# Mutating a minibinder against peptidyl-tRNA hydrolase

The surface of peptidyl-tRNA hydrolase covered by this binder was formed mainly by two helices and their adjoining loops, with leucine and valine side chains lying among glutamates and arginines. The 74-residue minibinder met it with two helices of its own.

Target sequence: MVLITRKDLKLSSGKLAAQAGHAAVNCVLTARKLKPRLLEEWRNSGSRKIVCQVNNLEAMKRLYGEARELGLVTEMVKDAGRTEIPAGTITLLGIGPGPRRVIDELTGTLPLVK

Starting binder: MTALARRLLARMREMTKRLAREASDENAPRPLKDVIADVRFVYQLIFYVIRGKMEKFFELADEHPERYERLILS

The predicted pose of the binder on its target:
Amino acid sequence: MVLITRKDLKLSSGKLAAQAGHAAVNCVLTARKLKPRLLEEWRNSGSRKIVCQVNNLEAMKRLYGEARELGLVTEMVKDAGRTEIPAGTITLLGIGPGPRRVIDELTGTLPLVK
Amino acid sequence: MTALARRLLARMREMTKRLAREASDENAPRPLKDVIADVRFVYQLIFYVIRGKMEKFFELADEHPERYERLILS
């Protein structure tokens, strides 16, 4: 599973963690419905999650579309507007769980969040 | 949306389905890197068609004439 944030939002670490948690839950729920065997394999192999970043919303939308064309589990997360950014802001993209080799090839050039 | 744009979109979406099937096949003859690069190329063309950016569409196609011929012109 790869969780992709927007570099341009400059989210605090606490907000990033909460939004990453939302994306992971939504991806698991979608995978439970659509890809239950892949979900089981991912859970049994340690539920690995990598947090990466893209520069802006346009890059995130493009990556979202590419992942969907590949038939991967994808989830967009919107902020509820409780803190530092407007309500309805798209903050994270979750991809997976799914075939690790495909996800790694699609996202492997993205910088990690540090 | 024009009749040309609608036909191109339909062909490109069919091609991404074939590429996605190839990407899922661990026994596929092509490296996964090349399959993903083809998906990115075709999706970028789709992206331009959806947004009405046909000048950008043809510019991208002209930059990669062999890839465009192989994937879109069949």

At the outset, the binder's Ala20, Ile36 and Val39 gathered around target Leu70, while its Arg13, Arg40 and Arg51 paired with target Glu69, Glu66 and Glu58, respectively. Each variant was made from the incumbent, the best design up to that point, and compared with it. All structures and binding verdicts here are predictions from modelled interfaces, not measurements.

## 1. Glu26Ile + Val39Met

The binder bearing Glu26Ile + Val39Met was predicted to stick to the target far worse than the incumbent. Binder Glu26, in the loop between the helices, had rested against target Arg101, and Val39, on the second helix, against target Leu70. The variant could not be placed reliably, so neither mutation could be singled out, and both were dropped.

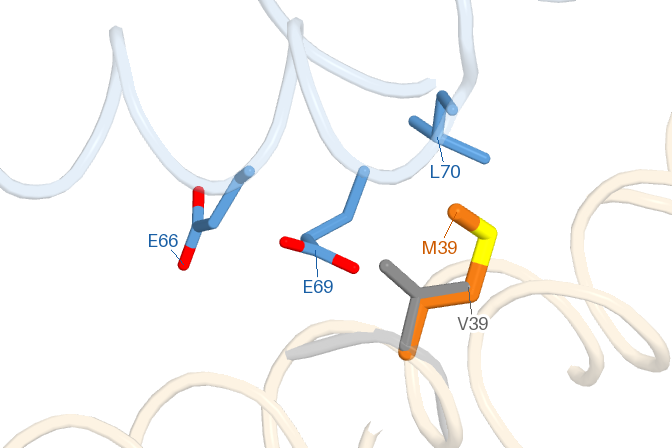
Val39Met overlaid on the earlier pose, with the old side chain gray, the new one orange, and target Glu66, Glu69 and Leu70 blue. Each close-up shows one of several predicted models, with close polar atoms joined by dashes; the description keeps to bonds found in a majority of the models.

## 2. Thr16Arg + Lys33Gln

Thr16Arg + Lys33Gln yielded a much looser binder in the prediction, and the starting design stayed. Thr16, on the binder's first helix, had hydrogen-bonded to target Glu69, while Lys33, on the second, lay against target Glu105. Removing a positive charge beside that glutamate may have hurt, but with no dependable pose the two effects could not be separated.

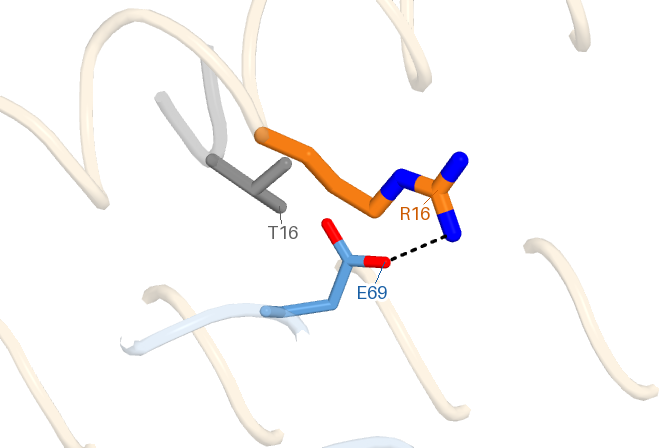
Thr16Arg beside target Glu69.

## 3. Tyr43Glu

Tyr43Glu was computed to disfavor complex formation strongly and was discarded. The tyrosine had reached from the binder's second helix across target Arg62, Gly65, Glu66 and Glu69, whereas the variant found no convincing placement. Glycine leaves room for a ring to lie close against a helix. Glutamate probably gave up that fit while bringing negative charge to an already acidic patch.

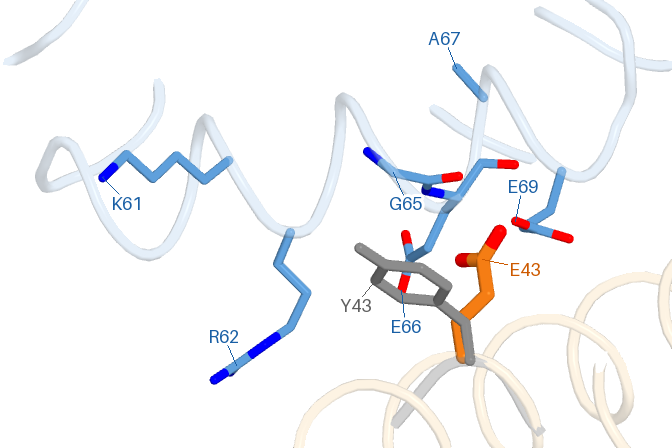
Tyr43Glu overlaid on the earlier pose, near target Arg62, Gly65, Glu66 and Glu69.

## 4. Leu32Pro + Arg51Lys

In the model, the Leu32Pro + Arg51Lys variant seemed to bind far less strongly than the incumbent. Binder Leu32 had nestled against target Arg101, Val102 and Glu105, and Arg51 had formed a salt bridge with target Glu58. No trustworthy complex emerged, and the pair was rejected. Proline, which offers less hydrophobic surface and can distort a helix, was the likelier culprit, though it was not tested alone.

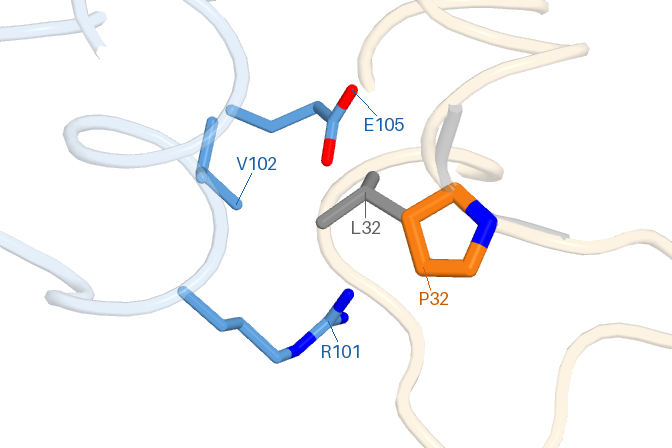
Leu32Pro overlaid on the earlier pose, with target Arg101, Val102 and Glu105.

## 5. Ala3Pro

Carrying Ala3Pro, the binder was essentially unchanged in predicted binding, and the mutation was not kept. Neither residue made lasting contact with the target from the start of the first helix, where proline is usually easier to accommodate. A backbone hydrogen bond between binder Ser24 and target Arg101 disappeared at no evident cost.

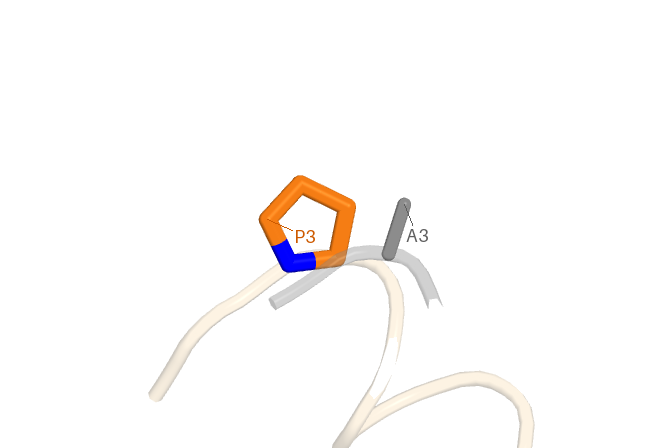
Ala3Pro, with no target residue near enough to draw.

## 6. Thr16Arg + Leu32Asp

Given Thr16Arg + Leu32Asp, the model expected greatly diminished binding, so the starting design remained the incumbent. Binder Thr16 had engaged target Glu69, and Leu32 had touched target Arg101, Val102 and Glu105; the new side chains could not be located with confidence. Aspartate seemed ill suited to sit beside a valine and a glutamate, although this pair could not establish which mutation did the damage.

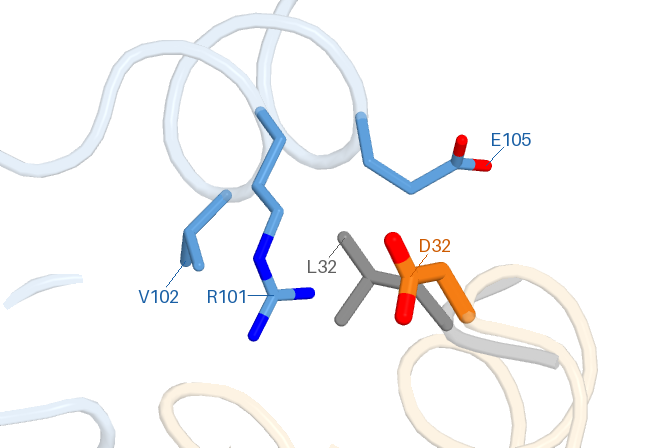
Leu32Asp overlaid on the earlier pose, with target Arg101, Val102 and Glu105.

## 7. Val39Phe + Arg51Lys

The binder bearing Val39Phe + Arg51Lys was predicted to stick better than the incumbent and replaced it. Where valine had reached only target Leu70, phenylalanine also lay against Glu66 and Glu69. Binder Lys51 gave up the salt bridge to target Glu58 and sat near the like-charged target Lys61, but binder Lys53 took over the pairing.

Elsewhere, binder Phe47 met target Arg62, Thr16 lost its hold on target Glu69, and Ala23 lost its backbone hydrogen bond to target Arg101. The broader reach of the Phe39 ring was the most plausible source of the gain, though the two mutations were not separated.

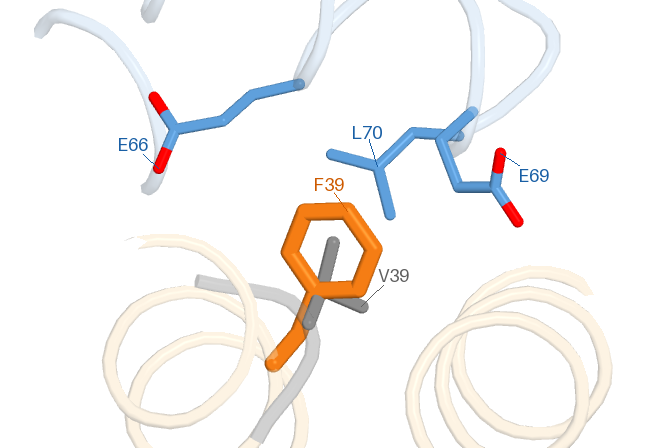
Val39Phe with target Glu66, Glu69 and Leu70.

## 8. Arg40Tyr + Lys53Ile

Applied to the new incumbent, Arg40Tyr + Lys53Ile gave a far looser predicted binder and was set aside. Binder Arg40 had formed a salt bridge with target Glu66 and a hydrogen bond to the backbone of target Leu106, while Lys53, in a loop, had paired with target Glu58. Neither replacement carried a positive charge, which may explain why no credible pose was found.

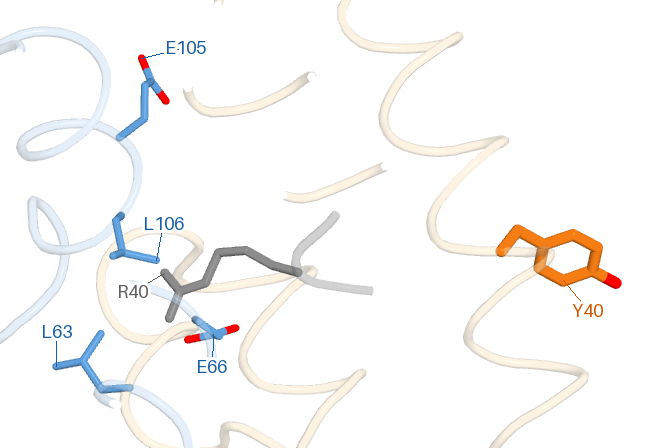
Arg40Tyr overlaid on the earlier pose, with target Leu63, Glu66, Glu105 and Leu106.

## 9. Leu32Asp

Leu32Asp was predicted to disfavor complex formation heavily and was rejected. The binder's leucine had leaned on target Arg101 and Val102, and this change alone left the complex without a reliable arrangement. The likely reason was the cost of stripping water from a carboxylate to set it against valine, which the nearby arginine apparently could not repay.

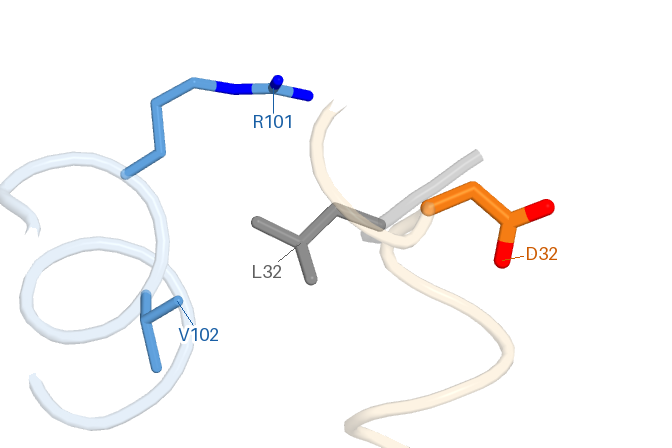
Leu32Asp overlaid on the earlier pose, with target Arg101 and Val102.

## 10. Ser24Trp

The Ser24Trp variant appeared in the model to bind more strongly, and it became the incumbent. Serine, at the end of the binder's first helix, had only grazed target Leu70. Tryptophan settled against target Leu38, Gly71, Leu72 and Pro99, hydrogen-bonded to the Leu70 backbone, and made a backbone hydrogen bond with target Arg101.

Binder Ala23 also regained its bond to target Arg101, and Tyr43 its contact with target Glu69. The large indole probably helped by covering a mostly nonpolar patch beyond the reach of serine.

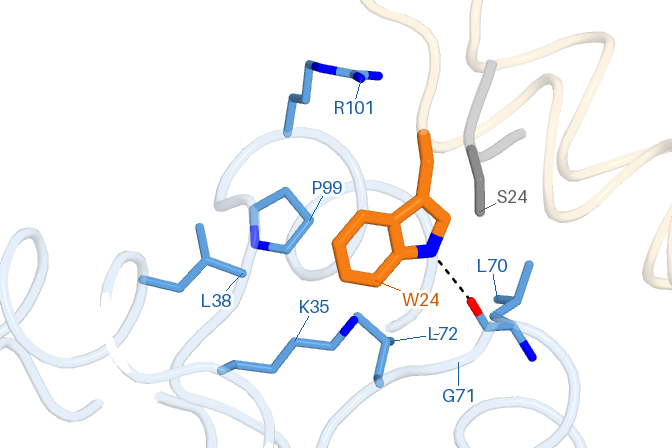
Ser24Trp among target Leu38, Leu70, Gly71, Leu72, Pro99 and Arg101.

## 11. Thr16Arg + Leu32Val

Carrying Thr16Arg + Leu32Val, the binder improved in predicted binding, and both mutations went forward. Binder Thr16 had by now only brushed target Glu69, whereas arginine lay along it and formed a salt bridge. Val32 kept the contacts with target Arg101 and Val102 but did not reach Glu105, and binder Glu26 gained a salt bridge to target Arg101.

Neither mutation could be credited alone, but valine apparently preserved the nonpolar contact that aspartate could not. The result also cast suspicion on Lys33Gln in variant 2, although Arg16 may simply have needed the mutations acquired since.

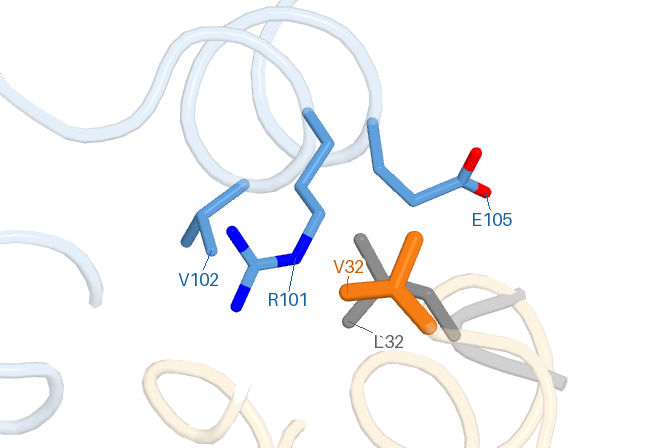
Leu32Val with target Arg101, Val102 and Glu105.

## 12. Met12Ala

Given Met12Ala, the model expected roughly unaltered binding, and the incumbent stayed. Neither methionine nor alanine engaged the target consistently from this position on the binder's first helix, so shortening the side chain presumably took nothing from the interface.

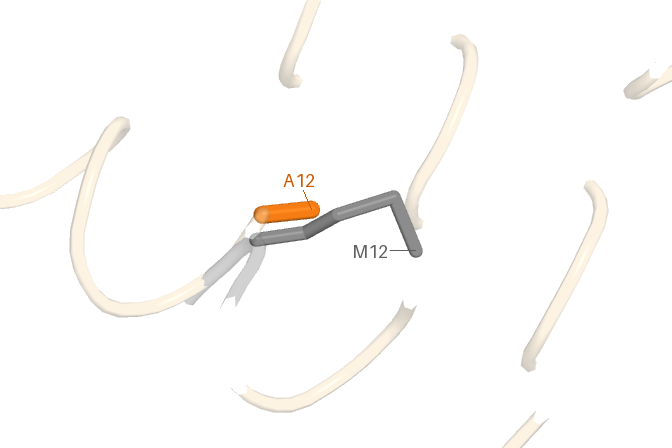
Met12Ala, with no target residue close enough to show.

## 13. Asp25Asn

The binder bearing Asp25Asn was predicted to stick about as well as the incumbent and was not adopted. This loop residue only skimmed target Arg101 in either form. Its charge therefore seemed to matter little, even though its neighbor in the binder, Glu26, paired with that same arginine.

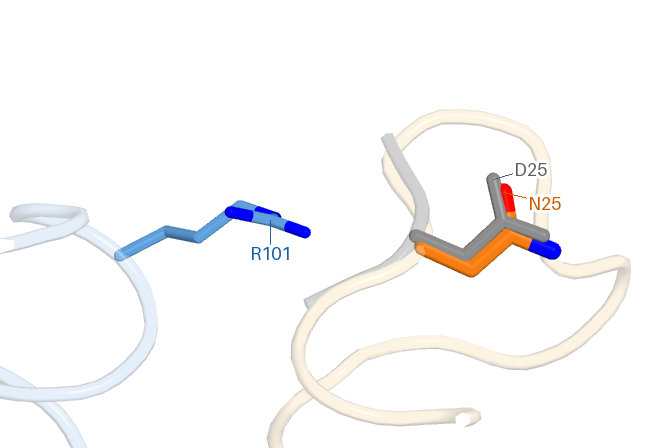
Asp25Asn near target Arg101.

## 14. Glu14Arg

Glu14Arg yielded a binder computed to be about equivalent to the incumbent, which was retained. Neither side chain held a contact with the target from the first helix, so the charge reversal had no obvious partner. Binder Tyr43 lost touch with target Arg62, a shift that the contacts at position 14 did not explain.

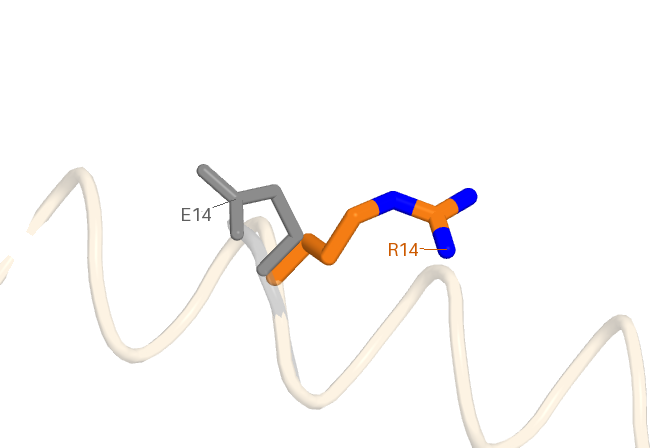
Glu14Arg, with no target residue within drawing distance.

## 15. Trp24Ala + Phe39Val

Trp24Ala + Phe39Val was expected to disfavor complex formation severely and was dropped. Binder Trp24 had covered target Lys35, Leu38, Gly71, Leu72 and Pro99, and Phe39 had spanned target Glu66, Glu69 and Leu70. Without both rings, the binder could not be positioned with any assurance. This fitted the idea that they anchored the incumbent, without revealing how much each contributed.

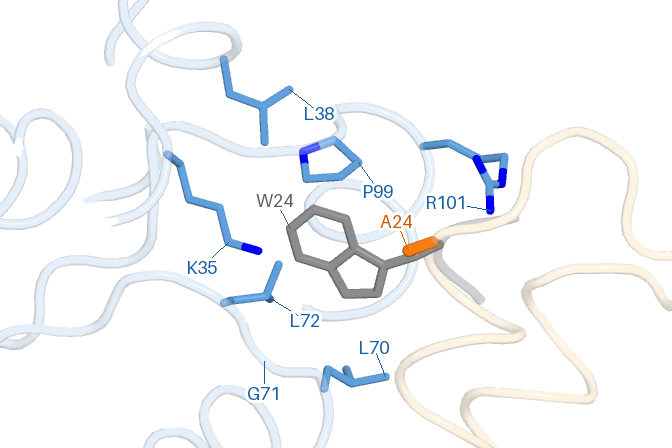
Trp24Ala with target Lys35, Leu38, Gly71, Leu72 and Pro99.

## 16. Met12Ala + Asp25Asn

The Met12Ala + Asp25Asn variant seemed, as modelled, to bind about as strongly as the incumbent and did not displace it. Binder position 12 still made no sustained contact, and position 25 still just grazed target Arg101. Mutations that had been neutral separately remained so together.

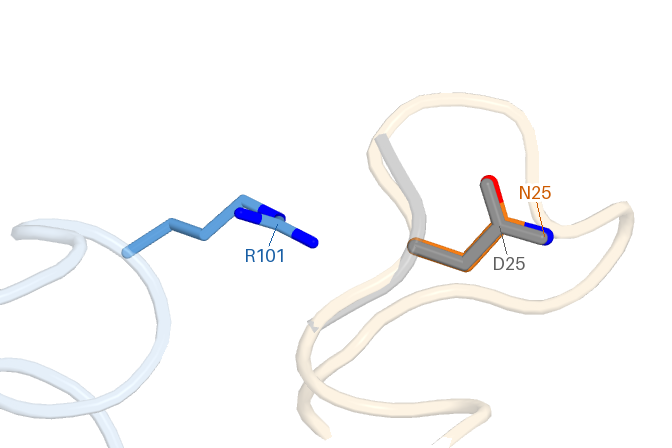
Asp25Asn beside target Arg101.

## What the target wants from a binder

The best design was variant 11, carrying Thr16Arg + Ser24Trp + Leu32Val + Val39Phe + Arg51Lys. Its interface was modelled with confidence, and its predicted binding was far better than that of the starting design.

Final binder: MTALARRLLARMREMRKRLAREAWDENAPRPVKDVIADFRFVYQLIFYVIKGKMEKFFELADEHPERYERLILS

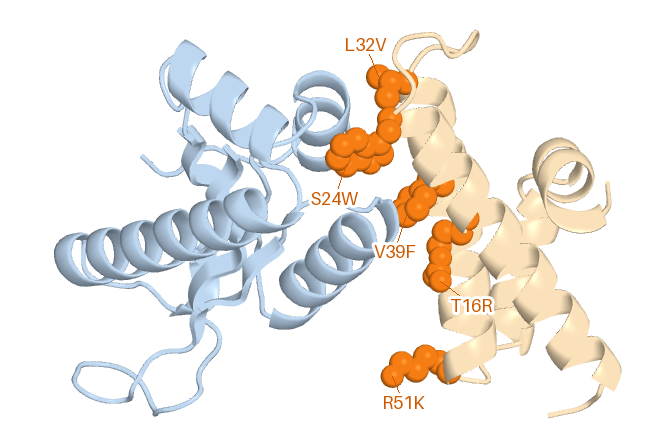
The final complex, with the target pale blue, the binder pale orange and the side chains that differ from the start as orange spheres.

The predictions favored broad nonpolar cover on and around target Leu70. The binder supplied this with Ala20, Ile36 and an aromatic ring at 39, and extended it toward target Leu38, Leu72 and Pro99 with tryptophan at 24, the one gain traced to a single mutation. They also favored keeping tyrosine at binder position 43, over target Gly65, and leucine or valine at 32, against target Val102.

Around that core, the favored design matched charges: binder Arg16 with target Glu69, Arg40 with target Glu66, Lys33 beside target Glu105, and Glu26 with target Arg101. These binder positions were only ever mutated alongside another, so their individual worth remained an inference.

The clearest things to avoid were acidic side chains at binder positions 32 and 43 and the joint loss of the rings at 24 and 39, with proline at 32 also suspect. The changes tried at binder positions 3, 12, 14 and 25, off the interface or at its edge, left predicted binding about where it was.